# A nanobody against a PfkB family carbohydrate kinase

The surface this nanobody covers on a PfkB family carbohydrate kinase from Fusobacterium sp. comprises one face of a helix and a neighboring pair of strands joined by an acidic loop. Charged side chains lie among exposed aliphatic ones and accessible backbone groups.

Target sequence: EGIEVNGIEKDSSYETGRAYIYLKRDGESTISIFPGANNKLSPEDIEKNQNLFKNCSYCLISTEIPEPCIKKVIEIAKINNSKIILKPSSRKEVSNEILKEVEILVLNKTEFKLLSKNKKNIDEGGQYFLKNGVKNIIITSIKDGYTFINEEKIKKFSPINFPSLDITGSSDIFIATLASYLTKNFKLENSIEIAIYAAAFSTLHQGPSNGLMDRTSLEAYIEKVNPDLLKI

Starting nanobody: DVQLQASGGGSVQAGGSLRLSCVASQNISDFESVGWYRQVPGSQRERVALILREFPFYAGSVEGRFTISRDNAKNSIYLQMNNLKPEDSAVYYCRAASDNVYWGQGTQVTVSS

Modelled complex:
């Protein structure tokens, strides 16, 4: 059963067996969380909740859910013109059927290498995903800086120089923040950088929910260090 | 402020070849991405071939038949199209991108059976 919220919602738990399908729409955000073991979630569960997809701009999918469920989410998202943000955590492969539907693919360095069929560098790995239909690729790395790849450019973001206490949940915070700013029509690269700040802040605290900043606090910080990011 | 001038289109019989050219008004080495897209009336523009930094890649329908290249000294982007098929008929647009995206005006390619 999903939980609907308005605005940015971050995972309150990092327990295994939880699945997150984030539904974002212009001016209002809808986030669906399907608690329980990932192998208990079925395509039928997703289908009976399909009304939650209406008027959503973005659908966030963690691949900890079964592949038939991912395919069902994609099917319903296409009907509603929602764009897919996919985080393929813990997977050794993602089918081309899924990749071709992905607007934003978010993965760490290990996943990037593995899921690109062990391509030897960022250029060849990025080319692999772009050729298979992925529109935008984001390689997460708190330590080394995030990398963004699409058909226009490859951009490396400078690492945020915060002492890290706990990185648990930081990539989920990144994705939720990214989707929230995209639904408010911020430019993609600005939304990525804002989300990098949010993820970096989450590493300053123990536990996934204690590192949360509300939007006002995050934007106040960004106004001090790089106000141009907050321009639409 | 950046202008791209596409040329080289025309009519050709199936199995023939054409070479498209696109000349930029400024140094194309400034662009990380250069490419060719095509559009049939009533359809969205589709990517045909792209060079991102140094790496070219192609749509599956043209792989092995088309070759994209760039010549920084001539500020030019090329598409060599071999073994043309009627389904390759379209308006072809060159594209150059970095922080901004620029399009050429298009050149018509018509392949008769």
């Amino acid at each position: 059963e999903g939980i609907e919220v308005n605005g940015i919602e971050k995972d309150s738990s990092y327990e295994t067996g939880r699945a997150y399908i984030y539904l974002k729409r212009d001016g209002e955000s809808t986030i669906s969380i399907f608690p329980g073991a990932n192998n208990k979630l079925s395509p039928e569960d997703i289908e009976k909740n399909q009304n939650l997809f209406k008027n959503c701009s973005y659908c966030l999918i963690s691949t900890e859910i079964p592949e038939p469920c991912i395919k069902k989410v994609i099917e319903i998202a296409k009907i509603n013109n929602s764009k897919i943000i996919l985080k393929p955590s813990s997977r050794k492969e993602v089918s081309n059927e899924i990749l071709k539907e992905v607007e934003i693919l978010v993965l760490n360095k290990t996943e990037f290498k593995l899921l690109s069929k062990n391509k030897k560098n960022i250029d060849e790995g990025g080319q692999y995903f772009l050729k298979n239909g992925v529109k935008n690729i984001i390689i997460t790395s708190i330590k080394d800086g995030y990398t963004f790849i699409n058909e226009e450019k490859i951009k490396k973001f400078s690492p945020i120089n915060f002492p890290s206490l706990d990185i648990t949940g930081s990539s989920d915070i990144f994705i939720a923040t990214l989707a929230s700013y995209l639904t408010k029509n911020f430019k993609l690269e600005n939304s990525i950088e804002i989300a990098i700040y949010a993820a970096a802040f989450s590493t300053l605290h123990q536990g996934p929910s204690n590192g949360l900043m509300d939007r006002t606090s995050l934007e106040a910080y960004i106004e001090k260090v790089n106000p141009d990011l907050l321009k639409i | 402020d950046v202008q791209l001038q596409a040329s080289g289109g025309g009519s050709v019989q199936a199995g023939g070849s054409l070479r498209l050219s696109c000349v930029a008004s400024q140094n194309i080495s400034d662009f990380e991405s250069v490419g060719w897209y095509r559009q049939v009336p009533g359809s969205q523009r589709e990517r045909v071939a792209l060079i991102l930094r140094e790496f070219p890649f192609y749509a599956g329908s043209v792989e092995g038949r088309f070759t994209i290249s760039r010549d920084n000294a001539k500020n030019s982007i090329y598409l060599q199209m071999n073994n043309l098929k009627p389904e390759d008929s379209a308006v072809y647009y060159c594209r150059a991108a970095s922080d901004n995206v620029y399009w050429g005006q298009g050149t018509q390619v018509t392949v008769s059976s």

Numbering is sequential along each chain, not by an antibody scheme. All structures and outcomes here are computed predictions, with no laboratory measurement behind them.

At the start, the binder's CDR2 lies across the target's helix (Asp123, Gln127, Leu130) and reaches Ile154 on a strand. CDR1 and CDR3 meet the target's Glu151, Glu152 and Lys153, while framework residues add polar contacts. Each mutant is made from, and compared with, the best design so far, called the working design.

## Y58K

Y58K is predicted to weaken binding. The binder's Tyr58, in CDR2, only grazes the target's Lys131, and lysine does the same. The contacts do not explain the loss, though a positive charge near Lys131 may be unfavorable. Tyr58 stays.

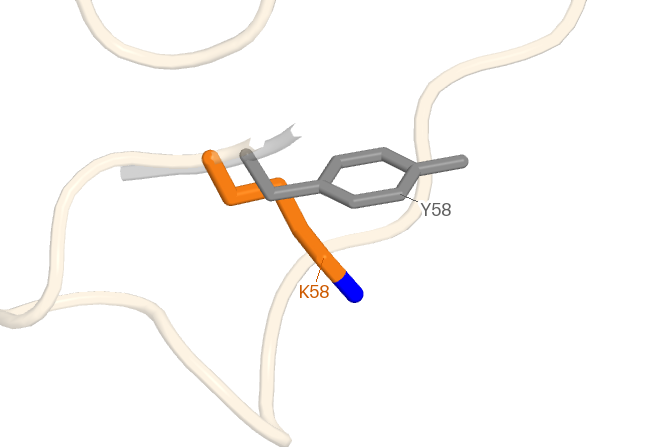
Y58K, with the old side chain in gray and the new in orange; target residues, blue in the close-ups, are too distant to appear here. Throughout, dashed lines are the polar contacts of just the one model drawn; the text goes by what most predictions agree on, which may be fewer bonds.

## F55Q and F57I

With F55Q and F57I in CDR2, the modelled interaction is reinforced. Phe55 lies against the target's Asp123 and Gln127, whereas Gln55 meets only Asp123. Ile57 keeps the contacts of Phe57 with Gln127 and Leu130 and extends to Lys131, while the binder's Leu50 loses its packing against Glu151. A branched aliphatic group may fit this helix face better than a flat ring, but this mutant cannot separate the substitutions. Both enter the working design.

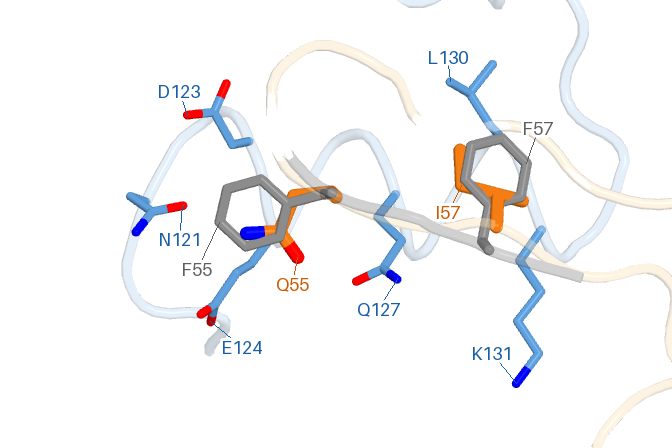
F55Q and F57I beside the target's Asp123, Gln127, Leu130 and Lys131.

## R53Y, S98K and D99A

From what the model says, R53Y, S98K and D99A together likely diminish binding greatly. In the working design, Arg53 of CDR2 forms a salt bridge with the target's Asp123 and rests on Ile154. In CDR3, Asp99 pairs with the target's Lys153, which Ser98 brushes. The mutant has no reliable pose. Removing these charge pairs and bringing a lysine near Lys153 could each contribute, and none of the substitutions is kept.

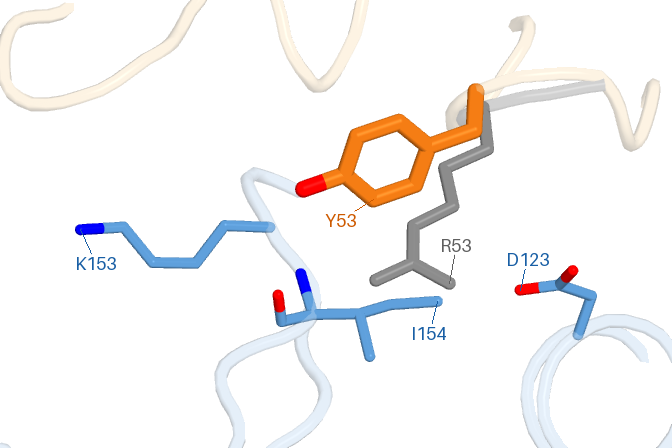
R53Y near the target's Asp123, Lys153 and Ile154, with the mutant superimposed on the earlier design's pose.

## E32D, Y58W and R95K

E32D, Y58W and R95K are predicted to favor complex formation. In CDR1, Asp32 behaves like Glu32, lying against the target's Lys153 and hydrogen bonding to the Ile154 backbone. Trp58 remains marginal to Lys131. In CDR3, Arg95 forms salt bridges with the target's Glu151 and Glu152, whereas Lys95 pairs with and packs against Glu152 alone. The binder's Leu50 regains contact with Glu151. The loop may settle better against the slimmer cation, although no single substitution can be credited. All three are carried forward.

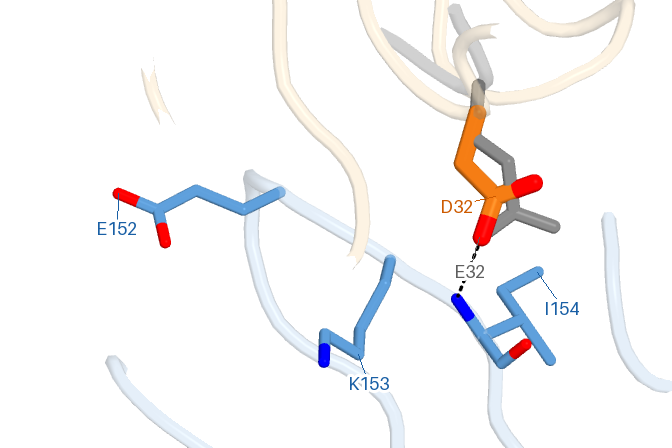
E32D beside the target's Glu152, Lys153 and Ile154.

## R53M, W58T and D99N

R53M, W58T and D99N are computed to weaken binding severely, leaving no trustworthy pose. Methionine retains much of the length of Arg53, and asparagine the shape of Asp99, but neither can form a salt bridge with the target's Asp123 or Lys153. This suggests that charge matters beyond shape, though loss of the peripheral Trp58 may also count. The working design is unchanged.

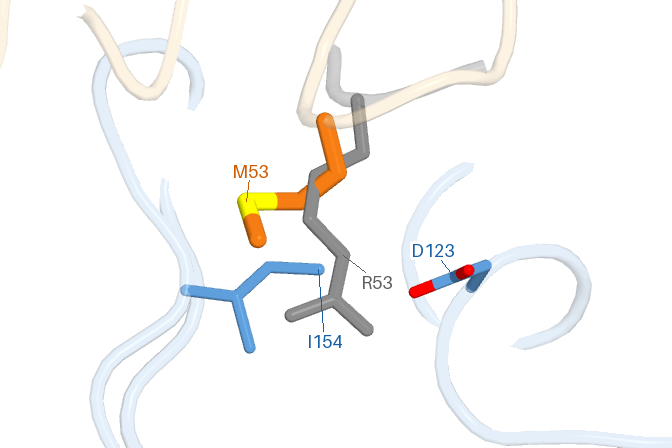
R53M with the target's Asp123 and Ile154.

## A97Y

Due to A97Y, the predicted interaction is badly undermined. Ala97 in CDR3 sits against the target's Glu152. Tyrosine keeps that contact and adds packing and a hydrogen bond to Lys153. However, Lys153 loses its hydrogen bond to the binder's Ser98 backbone and its salt bridge with Asp99. Asp99 also leaves the like-charged Glu189 of the target, evidently without enough benefit. The ring appears to displace better partners for Lys153, so Ala97 stays.

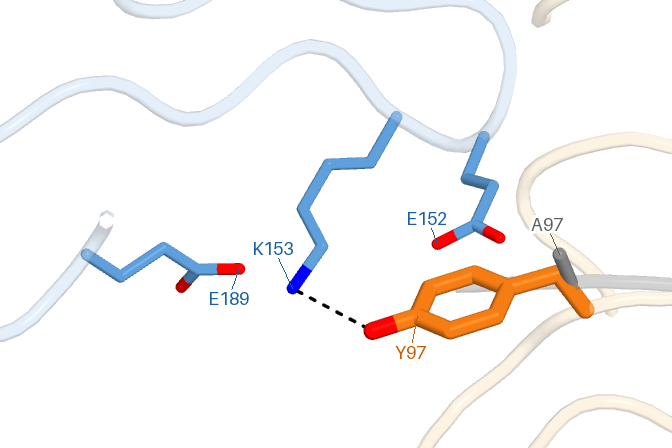
A97Y among the target's Glu152, Lys153 and Glu189.

## R53W and S98G

According to the model, R53W with S98G likely reduces binding sharply. Trp53 covers the target's Asp123 and Ile154 but cannot reproduce the salt bridge of Arg53, and Gly98 lacks the backbone hydrogen bond of Ser98 to Lys153. The binder's Leu52 also loses contact with Ile154, and Gln55 with Asp123. The bulky indole may unseat CDR2, while glycine may loosen CDR3. Neither is adopted.

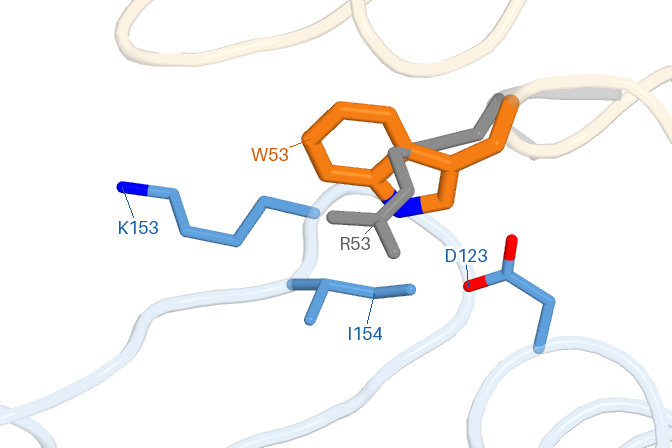
R53W against the target's Asp123, Lys153 and Ile154.

## L50G, R53N and D99P

L50G, R53N and D99P are expected to strongly disfavor complex formation, and the model cannot place the mutant with confidence. Glycine removes the CDR2 side chain that rests on the target's Glu151. Asn53 and Pro99 lack the charges that pair with Asp123 and Lys153, and proline may also distort CDR3. The causes cannot be separated, and the working design stands.

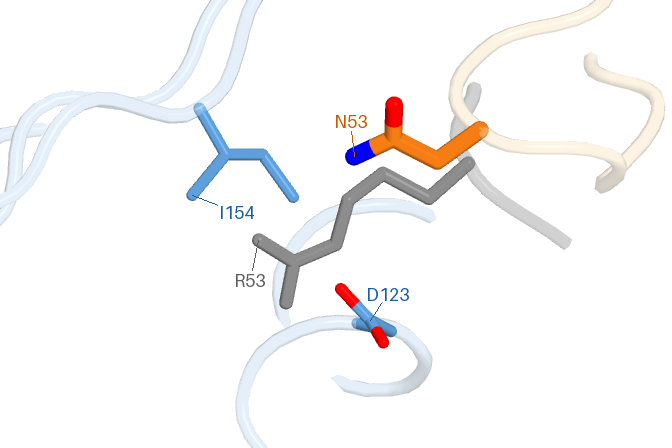
R53N near the target's Asp123 and Ile154.

## D32Y and A97R

D32Y and A97R are predicted to weaken binding greatly, with no dependable pose. They put large side chains in place of Asp32, which meets the target's Lys153 and Ile154, and Ala97, which meets Glu152. Although arginine might complement Glu152, crowding around Lys153 is plausible, as with Tyr97. Neither substitution is retained.

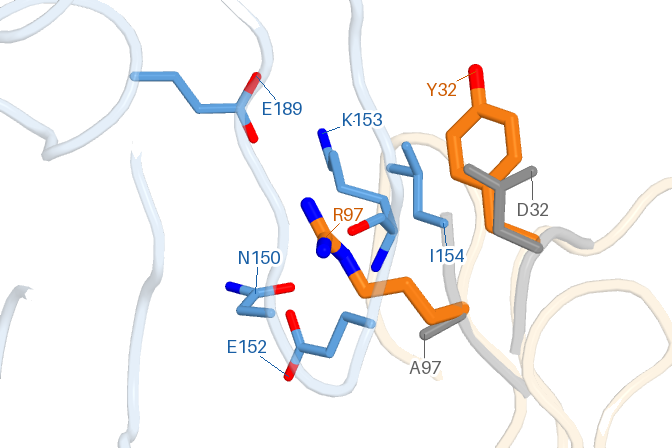
D32Y and A97R around the target's Glu152, Lys153 and Ile154, with the mutant overlaid on the earlier design's pose.

## D32Q

Through D32Q, the computed interaction is reinforced. Like aspartate, glutamine lies against the target's Lys153 and hydrogen bonds to the Ile154 backbone, so the contacts alone do not explain the gain. A neutral amide may suit a backbone partner better, since it can donate as well as accept hydrogen bonds and is cheaper to desolvate. Gln32 joins the working design.

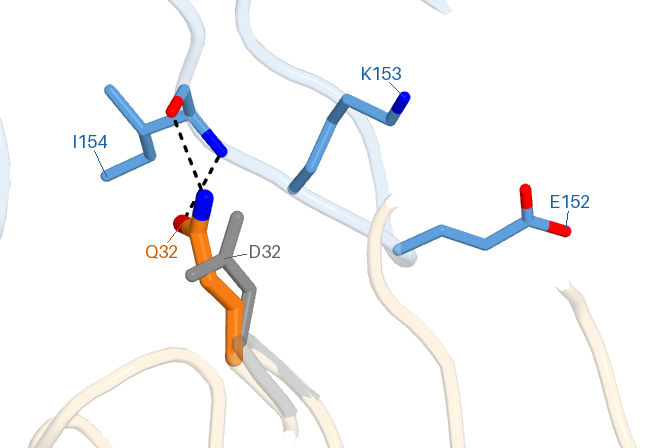
D32Q alongside the target's Glu152, Lys153 and Ile154.

## S33N, L52I and P56V

From what the model says, S33N, L52I and P56V likely diminish binding markedly, and the pose becomes uncertain. In the working design, Ser33 of CDR1 hydrogen bonds to the target's Glu151 backbone and touches Glu152. In CDR2, Leu52 packs against Lys153 and Ile154, and the Pro56 backbone hydrogen bonds to Gln127. Added bulk, altered branching or a freer backbone could each upset this close fit. All three original residues stay.

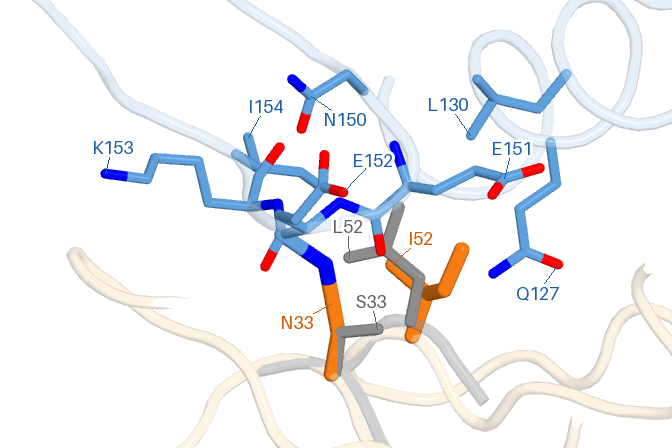
S33N and L52I near the target's Glu151, Glu152, Lys153 and Ile154.

## Q55Y and P56L

Q55Y with P56L is predicted to disfavor complex formation. Gln55 now touches the target's Asp123 and Gln127, and tyrosine extends this coverage to Glu124. Leu56, however, only skims Gln127, without the backbone hydrogen bond made by Pro56. Proline may hold CDR2 in the shape that this bond requires, though tyrosine could share the blame. The pair is set aside.

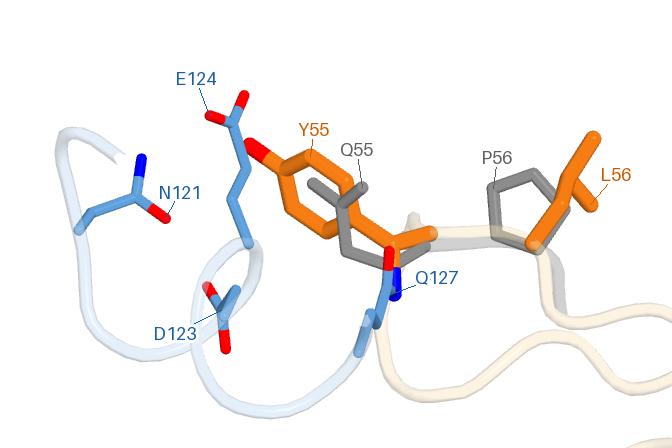
Q55Y and P56L by the target's Asp123, Glu124 and Gln127.

## Q55F

Q55F has essentially no effect on predicted binding. Phenylalanine keeps the contacts with the target's Asp123 and Gln127 and adds Glu124, but covering more of this polar surface seems to bring little. This tolerance of a ring hints that F57I drove the earlier gain and P56L the preceding loss, although the surrounding sequences differ. Gln55 remains.

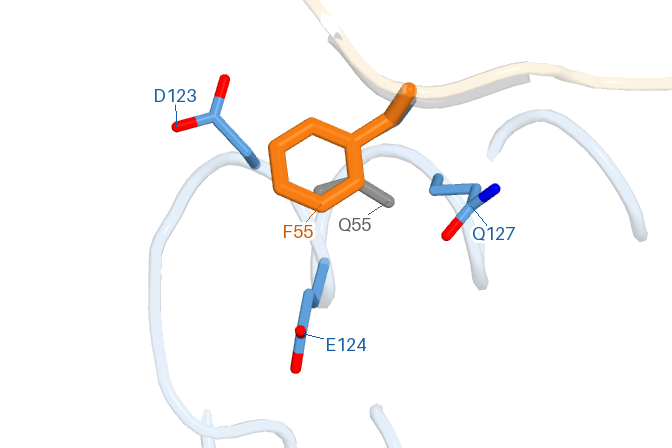
Q55F facing the target's Asp123, Glu124 and Gln127.

## L52H

Due to L52H, the modelled interaction is severely undermined. Leu52 lies on the target's Lys153 and Ile154. Histidine keeps Ile154 but leaves Lys153 for Leu130 and Glu151, and hydrogen bonds to the Asn150 backbone. The binder's Gln55 meanwhile loses contact with Asp123. The new hydrogen bond apparently cannot repay the cost of a polar ring in a partly hydrophobic site and a shifted CDR2. Leu52 is kept.

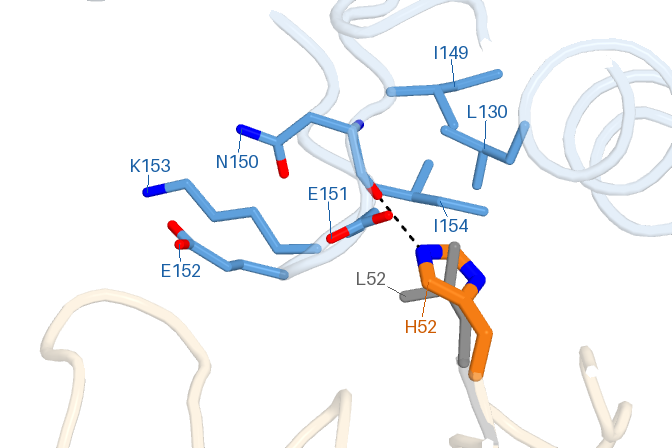
L52H among the target's Leu130, Asn150, Glu151, Lys153 and Ile154.

## L50V

According to the model, L50V likely leaves binding about the same. The shorter valine scarcely reaches the target's Glu151, on which Leu50 rests, and the binder's Ile57 loses contact with Gln127. These contacts appear to contribute little, and the working design keeps leucine.

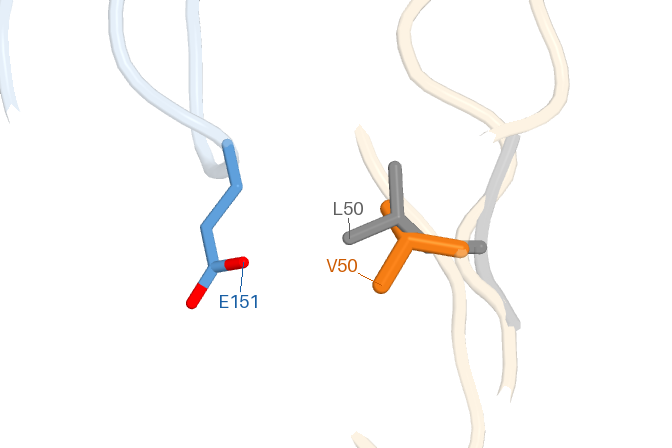
L50V next to the target's Glu151.

## The final design and what the target asks of a binder

The best design overall carries E32Q, F55Q, F57I, Y58W and R95K. It has a confidently modelled interface and is predicted to bind far better than the starting nanobody.

Final nanobody: DVQLQASGGGSVQAGGSLRLSCVASQNISDFQSVGWYRQVPGSQRERVALILREQPIWAGSVEGRFTISRDNAKNSIYLQMNNLKPEDSAVYYCKAASDNVYWGQGTQVTVSS

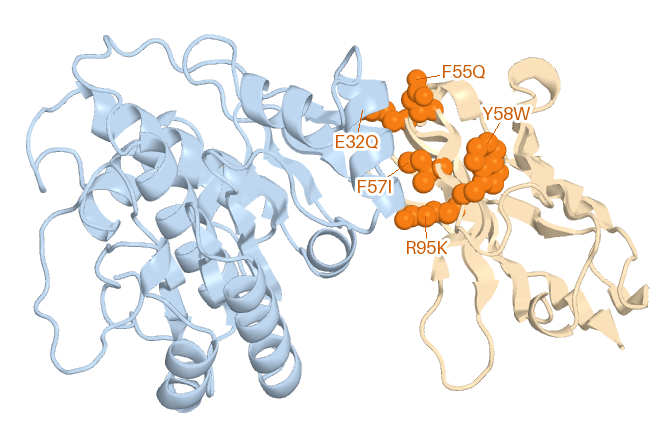
The final complex, with the target in pale blue, the binder in pale orange and side chains that differ from the start as orange spheres.

The predictions favor charge pairing across the site: the binder's Arg53 with the target's Asp123, Asp99 with Lys153, and Lys95 with Glu152. Every mutant lacking Arg53 or Asp99 fares far worse, although each carries other substitutions too. In the framework, Tyr37 and Arg47 engage the target's Glu151, and Glu63 pairs with Lys131, but these positions are untested.

Between the charges, the predictions favor aliphatic packing, with the binder's Leu52 on Lys153 and Ile154 and its Ile57 on the helix around Leu130. They also favor hydrogen bonds involving backbone groups, made by the binder's Gln32, Ser33, Pro56 and Ser98, with a neutral amide preferred to aspartate at position 32. Position 55 accepts glutamine or phenylalanine, and position 50 leucine or valine.

The changes to avoid are bulk at position 97, a polar ring at 52, lysine at 58 and, probably, loss of the charges at 53 and 99 or of the proline at 56. On this surface, new contacts are not predicted to help when they displace the existing charge pairs and close packing.